Researcher: A tyrosine on a target helix, with an arginine beside it, faces both helices of a 76-residue minibinder. The target is a sulfurtransferase from unclassified Gammaproteobacteria.

The target sequence is MAIEYEGRYLATDPEGFLLDLNDWNRKVAALLAQQDGIELSEYHWEIIDFCRDYYHEYGIIPIMRILARAIRDRLGAAKGESLYLYRLFPQGPVRQVARIGGLPKPPSCI

The starting binder is SNLDGLDERIIRFLEQYIKRLERIVKRLMKEVKASNDDEDEIELELYQQMLEDMKEELEEVERQIRAEEERERRRQ

Predicted complex (target, then binder):
């Protein structure tokens, strides 16, 4: 599968995860989010940026419980609540943030 | 109003995902019985943990929706 960006096709798996993570930039992120019906706001970007930083530091994608706790500690308790995160990413915060953020597909979040 | 429709979509997503995980766990239980293979047991345990984690997420989302609705009732 692929996404079209600036006259090029960026390869994805059948679920829309980038096969080459170096294809990612913020404009590609917006296209990926549009496939899920999401218009990226600053609140979405806070979570996406957080998860990208987490991945670059630890080399893994956090599971939901770890993500929520880490967000709570860095961005405040309200932003670490499950309802807040699911309202931003209704099809699963970990999966959607990893896909939109150009990160590897989480092995356990399907 | 618009938010209410979103919350319902979130719950439906979680419920459908839980049902899918339940089907996978049921299949893996049969495979473990048939093969008695350590790799099948590890996979079963992984999906059982995912299923429990998702049930807890659904409960947490539902609690937070109810709490928000209660706060809205008191303001009116």
């Amino acid at each position: 599968m692929a996404i079209e960006y600036e006259g090029r096709y960026l390869a994805t798996d059948p679920e829309g995860f980038l096969l080459d993570l170096n294809d990612w930039n913020r404009k590609v992120a917006a296209l990926l989010a549009q496939q899920d019906g999401i218009e990226l706001s600053e609140y979405h970007w806070e979570i996406i940026d957080f998860c990208r930083d987490y991945y670059h530091e630890y080399g893994i994608i956090p599971i939901m419980r770890i993500l929520a706790r880490a967000i709570r500690d860095r961005l405040g308790a309200a932003k670490g609540e499950s309802l807040y995160l699911y309202r931003l990413f209704p099809q699963g915060p970990v999966r959607q943030v990893a896909r939109i953020g150009g990160l590897p597909k989480p092995p356990s979040c399907i | 109003s618009n938010l209410d429709g979103l919350d319902e979509r979130i719950i439906r997503f979680l419920e459908q995902y839980i049902k899918r995980l339940e089907r996978i766990v049921k299949r893996l239980m049969k495979e473990v019985k048939a093969s008695n293979d350590d790799e099948d047991e590890i996979e079963l345990e992984l999906y059982q943990q995912m299923l429990e984690d998702m049930k807890e997420e659904l409960e947490e989302v539902e609690r937070q929706i109810r709490a928000e609705e209660e706060r809205e009732r008191r303001r009116q």

Modeller: All structures and binding effects here are computed rather than measured. Each candidate carries a mutation in the template, meaning the best binder so far.

Researcher: Binder Leu6, in the first helix, rests against target Arg87 and Pro90. Does p.Leu6Gln help, hurt or make no difference?

Modeller: It hurts predicted binding and is dropped. Glutamine still touches Arg87 and hydrogen-bonds to its backbone, but loses Pro90. The polar bond probably cannot replace nonpolar contact with the proline ring.

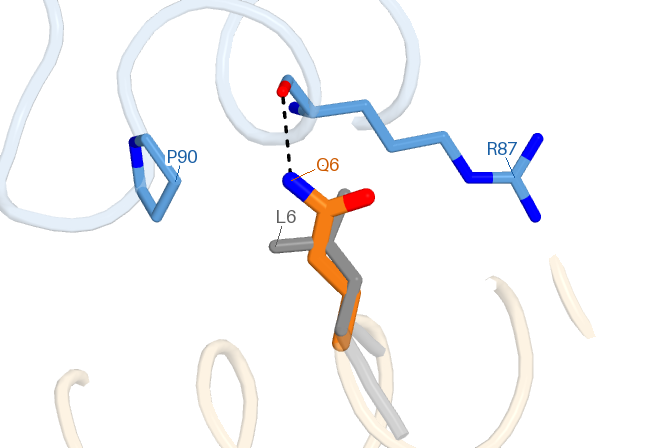
The p.Leu6Gln site, with the old side chain gray, the new one orange, and target Arg87 and Pro90 blue. Each close-up shows one of several predicted models, with close polar atoms joined by dashes; the text goes by what most predictions agree on, which may be fewer bonds.

Researcher: Binder Glu57, in the second helix, touches target Met64 and hydrogen-bonds to Ser82. Is p.Glu57Leu expected to keep, gain or lose binding?

Modeller: It likely keeps it, and the template stands. Leucine meets target Met64 and Tyr86, while binder Glu60 and Gln64 take up hydrogen bonds to Ser82. Binder Val61 loses Tyr86, so gains and losses may cancel.

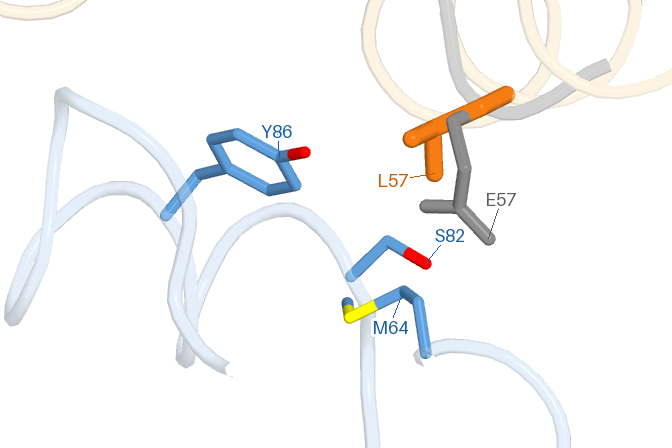
The p.Glu57Leu site with target Met64, Ser82 and Tyr86.

Researcher: Binder Tyr17, in the first helix, leans on target Ile110. What would you expect from p.Tyr17Val?

Modeller: Expect stronger binding, probably, and this becomes the template. Valine retains Ile110, which binder Arg20 and Leu21 now also touch, with Arg20 hydrogen-bonding to its backbone. The smaller side chain may let the target's chain end settle closer.

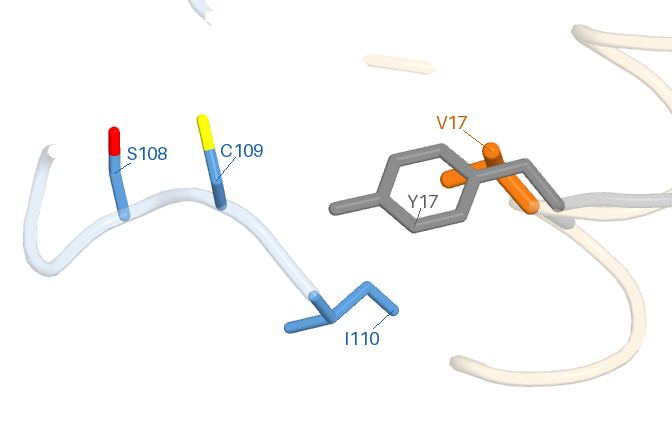
The p.Tyr17Val site with target Ser108, Cys109 and Ile110.

Researcher: Binder Gln64, in the second helix, touches target Leu83 and hydrogen-bonds to its backbone. Which way does p.Gln64Leu shift predicted affinity?

Modeller: Neither way, so glutamine stays. Leucine contacts target Glu81 and Leu83 without that bond, and binder Glu57 trades its Ser82 bond and Tyr86 packing for a hydrogen bond to Tyr86. Leucine's packing may offset the lost bond.

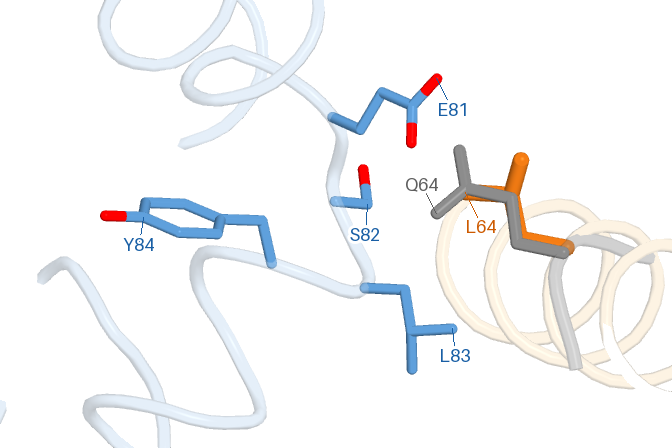
The p.Gln64Leu site with target Glu81, Ser82, Leu83 and Tyr84.

Researcher: Binder Glu68, further along that helix, forms a salt bridge with target Arg87. How do you rate p.Glu68Asp?

Modeller: Neutral in the prediction, so it is not adopted. Aspartate keeps the bridge, suggesting that the flexible arginine can reach an acid of either length.

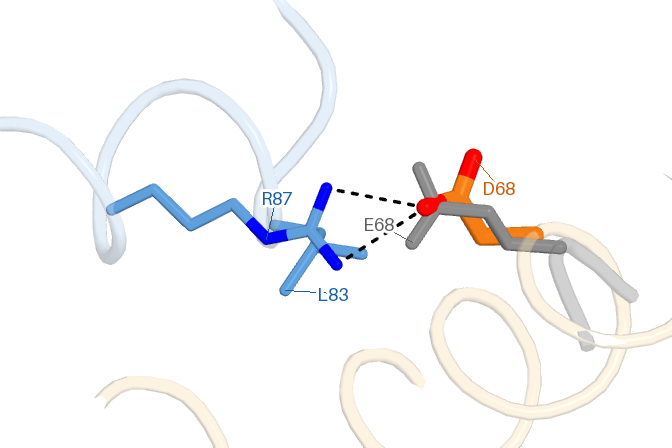
The p.Glu68Asp site with target Leu83 and Arg87.

Researcher: In this template, binder Glu57 lies against target Met64 and Tyr86 and hydrogen-bonds to Ser82. Should p.Glu57Gln keep, gain or lose binding?

Modeller: It is predicted to keep it, and glutamate stays. The amide preserves those contacts, so the charge seems dispensable. Elsewhere, binder Val61 gains target Leu83, and binder Arg20 stops packing against target Ile110.

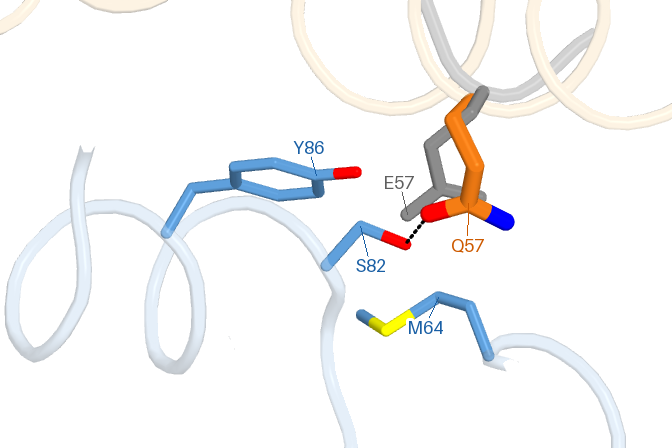
The p.Glu57Gln site with target Met64, Ser82 and Tyr86.

Researcher: Binder Ile10, in the first helix, nestles among target Tyr86, Arg87 and Pro90. What would you expect with p.Ile10Trp?

Modeller: Expect much weaker binding, so it is rejected. The candidate has no reliable predicted placement on the target, leaving no new contacts to interpret. Tryptophan's double ring may be too bulky for the space isoleucine fills.

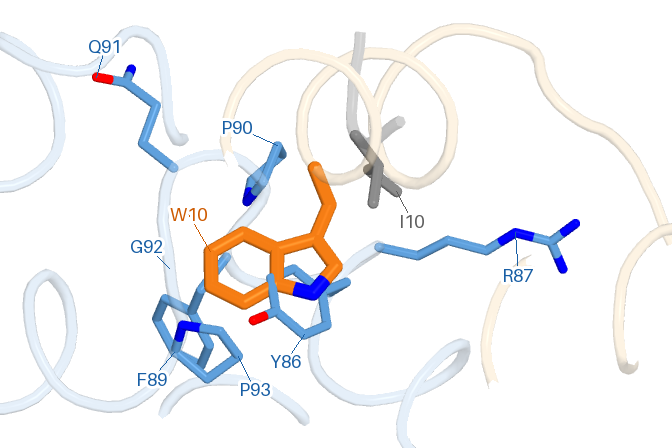
The p.Ile10Trp variant laid onto the template's pose, with target residues including Tyr86, Arg87 and Pro90.

Researcher: Binder Ile65, in the second helix, contacts target Leu83. Predict the direction in which p.Ile65Leu moves affinity.

Modeller: Neither direction; modelled affinity is about unchanged, and isoleucine stays. Leucine still meets Leu83, presumably offering a similar nonpolar surface. Binder Arg20 loses its bond to the target's Ile110 backbone, and binder Asp53 its salt bridge with target Arg65, at no evident cost.

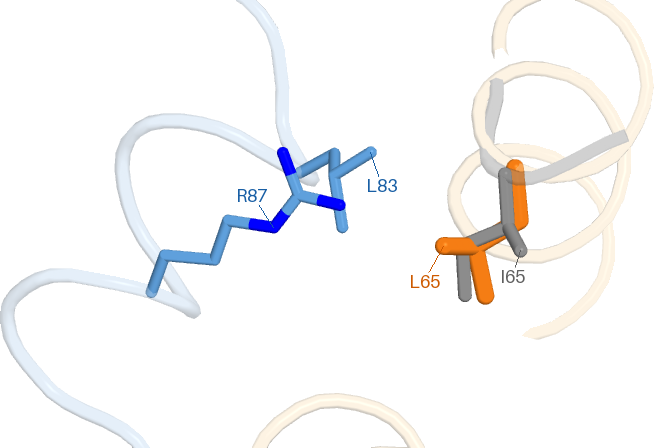
The p.Ile65Leu site with target Leu83 and Arg87.

Researcher: Binder Glu57 still touches target Met64 and Tyr86 and bonds to Ser82. Is p.Glu57Thr helpful, harmful or neutral?

Modeller: It helps predicted binding and joins Val17 in the template. Threonine touches only Tyr86, but binder Asp53 now packs against target Ile63 and Met64 and hydrogen-bonds to the Met64 backbone. Binder Arg20 loses its Ile110 backbone bond, and binder Val61 loses Tyr86. Being shorter than glutamate, glutamine or leucine, threonine may let this stretch of helix approach the target.

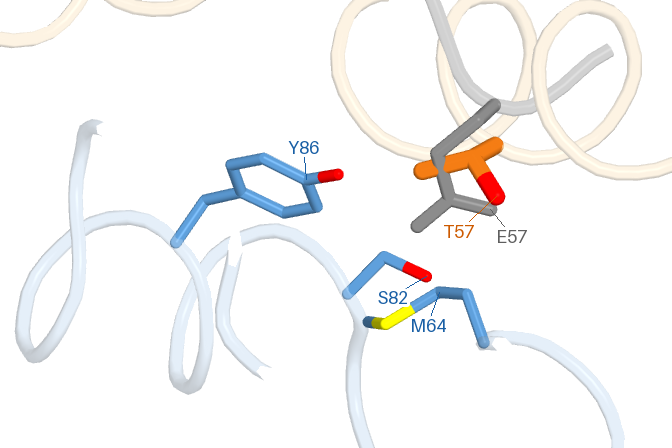
The p.Glu57Thr site with target Met64, Ser82 and Tyr86.

Researcher: Binder Glu60, in the second helix, touches and hydrogen-bonds to target Ser82. Is p.Glu60Asp expected to keep, gain or lose binding?

Modeller: It is expected to keep it, leaving the template as it is. The shorter aspartate only grazes Ser82, which suggests that this hydrogen bond contributes little.

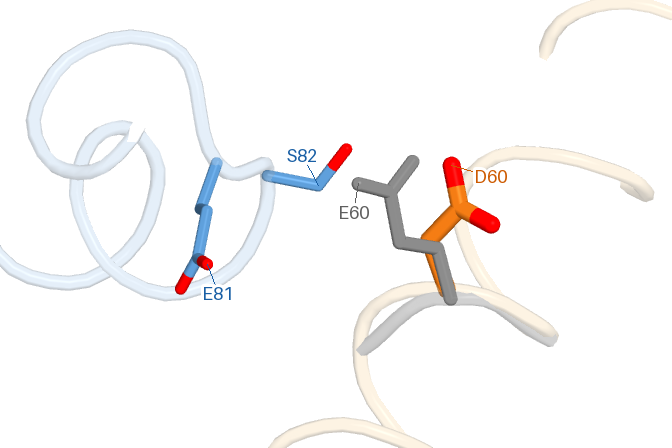
The p.Glu60Asp site with target Glu81 and Ser82.

Researcher: Binder Leu14, in the first helix, sits against target Tyr86. What would you expect if p.Leu14Arg were applied?

Modeller: Expect far weaker binding, so leucine stays. Arginine touches Tyr86 and even hydrogen-bonds to it, but binder Phe13 loses that ring, and binder Asp53 loses its packing and backbone bond with target Met64. A long, charged side chain probably disrupts the nonpolar packing around the tyrosine.

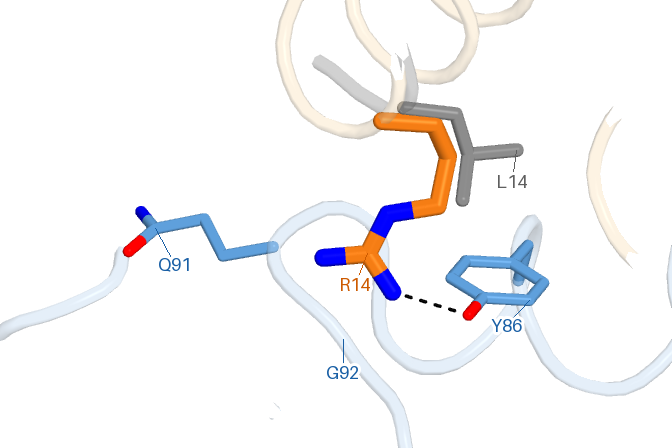
The p.Leu14Arg site with target Tyr86, Gln91 and Gly92.

Researcher: Binder Leu3, in the loop before the first helix, touches target Arg87. Which way does p.Leu3Gln shift affinity?

Modeller: Predicted affinity hardly moves, and the mutation is not kept. Glutamine also lies against Arg87, so this contact apparently does not require a hydrophobic residue.

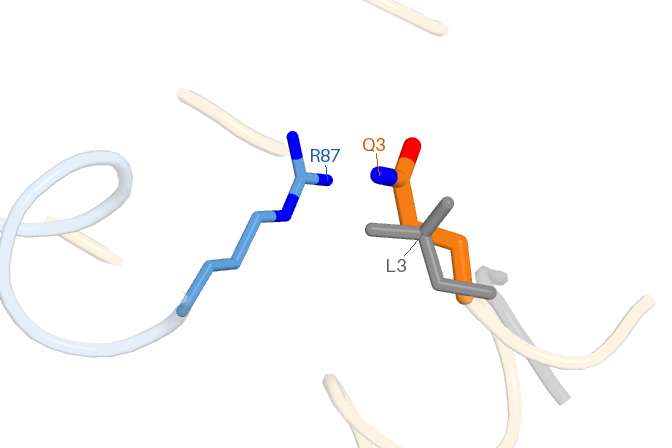
The p.Leu3Gln site with target Arg87.

Researcher: Binder Leu21, in the first helix, has no consistent target contact in the current template. How do you rate p.Leu21Glu?

Modeller: Neutral for computed binding, so leucine stays. Glutamate just brushes target Cys109, while binder Met54 switches from target Met64 to Ile110. The position is probably peripheral enough for a charge to remain in water.

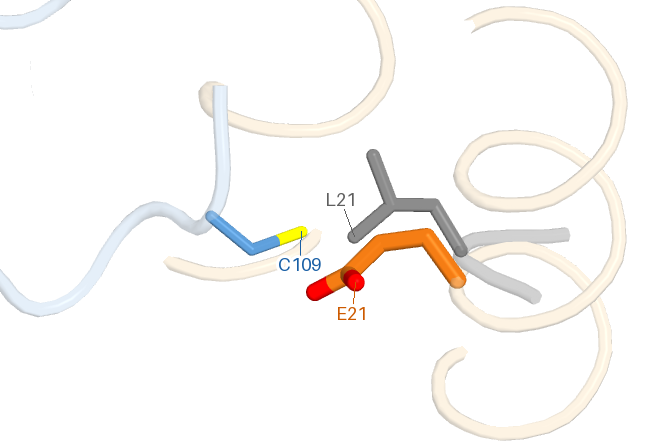
The p.Leu21Glu site with target Cys109.

Researcher: Back at binder Leu3, beside target Arg87, should p.Leu3Phe keep, gain or lose binding?

Modeller: It is predicted to keep it, and the template is unchanged. Phenylalanine contacts Arg87 as leucine and glutamine do, suggesting that this loop position tolerates quite different side chains.

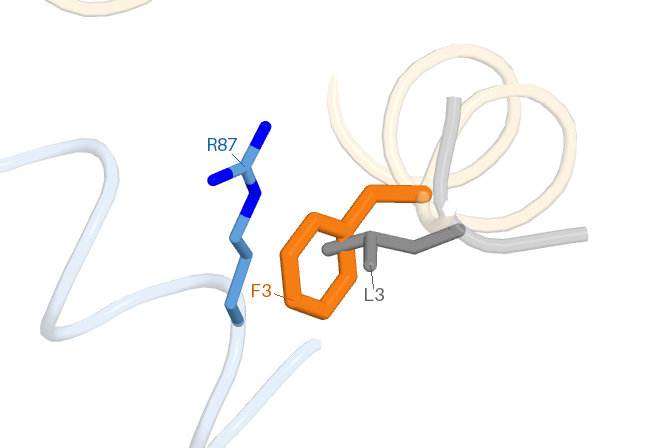
The p.Leu3Phe site with target Arg87.

Researcher: Binder Ile10 still meets target Tyr86, Arg87 and Pro90. What would you expect from p.Ile10Trp now that the template carries Thr57?

Modeller: Again expect much weaker binding, so isoleucine stays. No trustworthy bound arrangement emerges, and crowding remains an inference. The change on the other helix does not appear to make room for tryptophan.

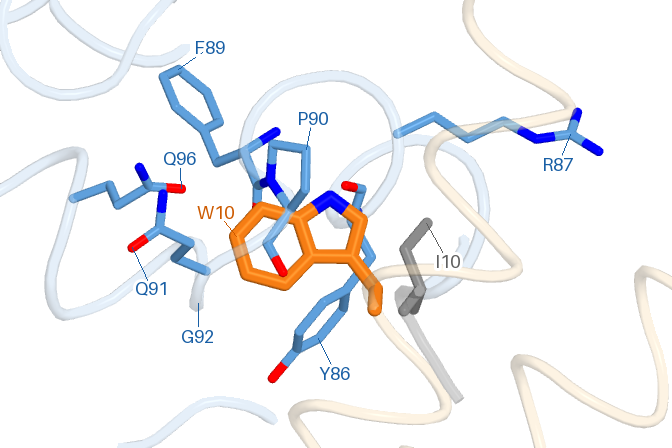
The p.Ile10Trp variant laid onto the Thr57 template's pose, with target residues including Tyr86, Arg87 and Pro90.

Researcher: Binder Thr57 rests against target Tyr86. Predict the direction in which p.Thr57Leu shifts affinity.

Modeller: Downward; predicted affinity drops, and threonine stays. Leucine retains Tyr86 and adds target Met64, but binder Asp53 loses its packing with target Ile63 and Met64 and its Met64 backbone bond. Leucine roughly matches glutamate earlier yet trails threonine here, which fits the idea that longer side chains keep Asp53 from settling in.

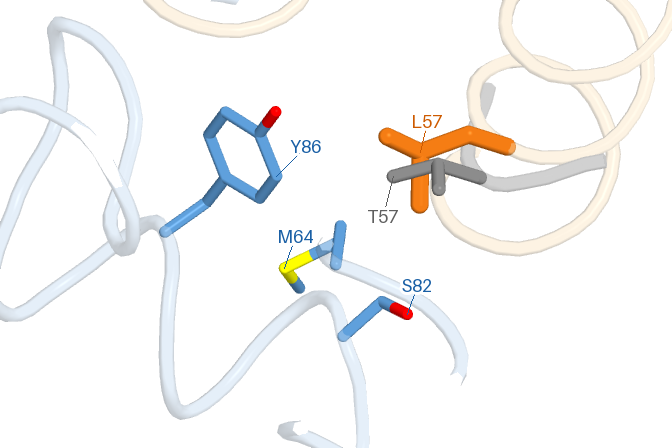
The p.Thr57Leu site with target Met64, Ser82 and Tyr86.

Researcher: Which design comes out best overall?

Modeller: The one carrying p.Tyr17Val and p.Glu57Thr. Its predicted binding is far better than the starting binder's, and its interface is modelled with confidence.

Its sequence is SNLDGLDERIIRFLEQVIKRLERIVKRLMKEVKASNDDEDEIELELYQQMLEDMKETLEEVERQIRAEEERERRRQ

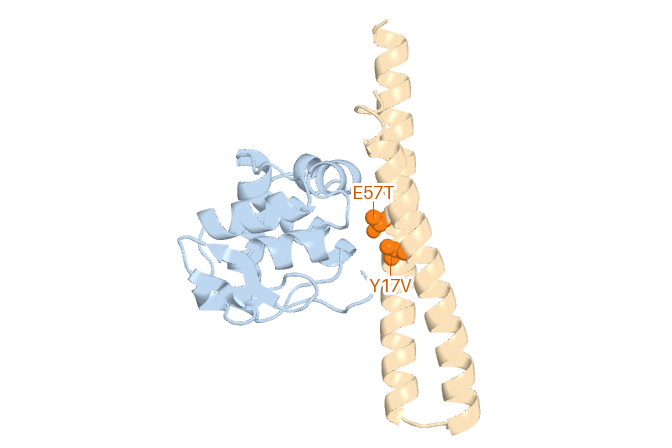
The whole final complex, with the target pale blue, the binder pale orange, and binder Val17 and Thr57 as orange spheres.

Researcher: What does this target want from a binder?

Modeller: The predictions favor moderately sized nonpolar side chains at binder positions 6, 10 and 14, covering the patch formed by target Tyr86, Arg87 and Pro90. Binder Phe13 extends that cover to target Gln91 and Gly92, though no candidate varies it. Binder Asp7 and Glu68 pair with the charge of Arg87, and either acid serves at 68. Binder Val61, Gln64 and Ile65 surround target Leu83, with leucine tolerated at 64 or 65.

They also favor compact, branched residues at binder positions 17 and 57. Threonine at 57 seems to let binder Asp53 reach target Ile63 and Met64. Valine outperforms tyrosine at 17, although the Ile110 contacts that accompany that gain are absent from the final interface, so its lasting role is uncertain. Binder positions 3, 21 and 60 accept the substitutions tried.

The changes to avoid in the binder are tryptophan at 10 and arginine at 14 above all, then glutamine at 6 and a return to a longer side chain at 57. A new hydrogen bond or contact is not expected to help when it costs the packing around it.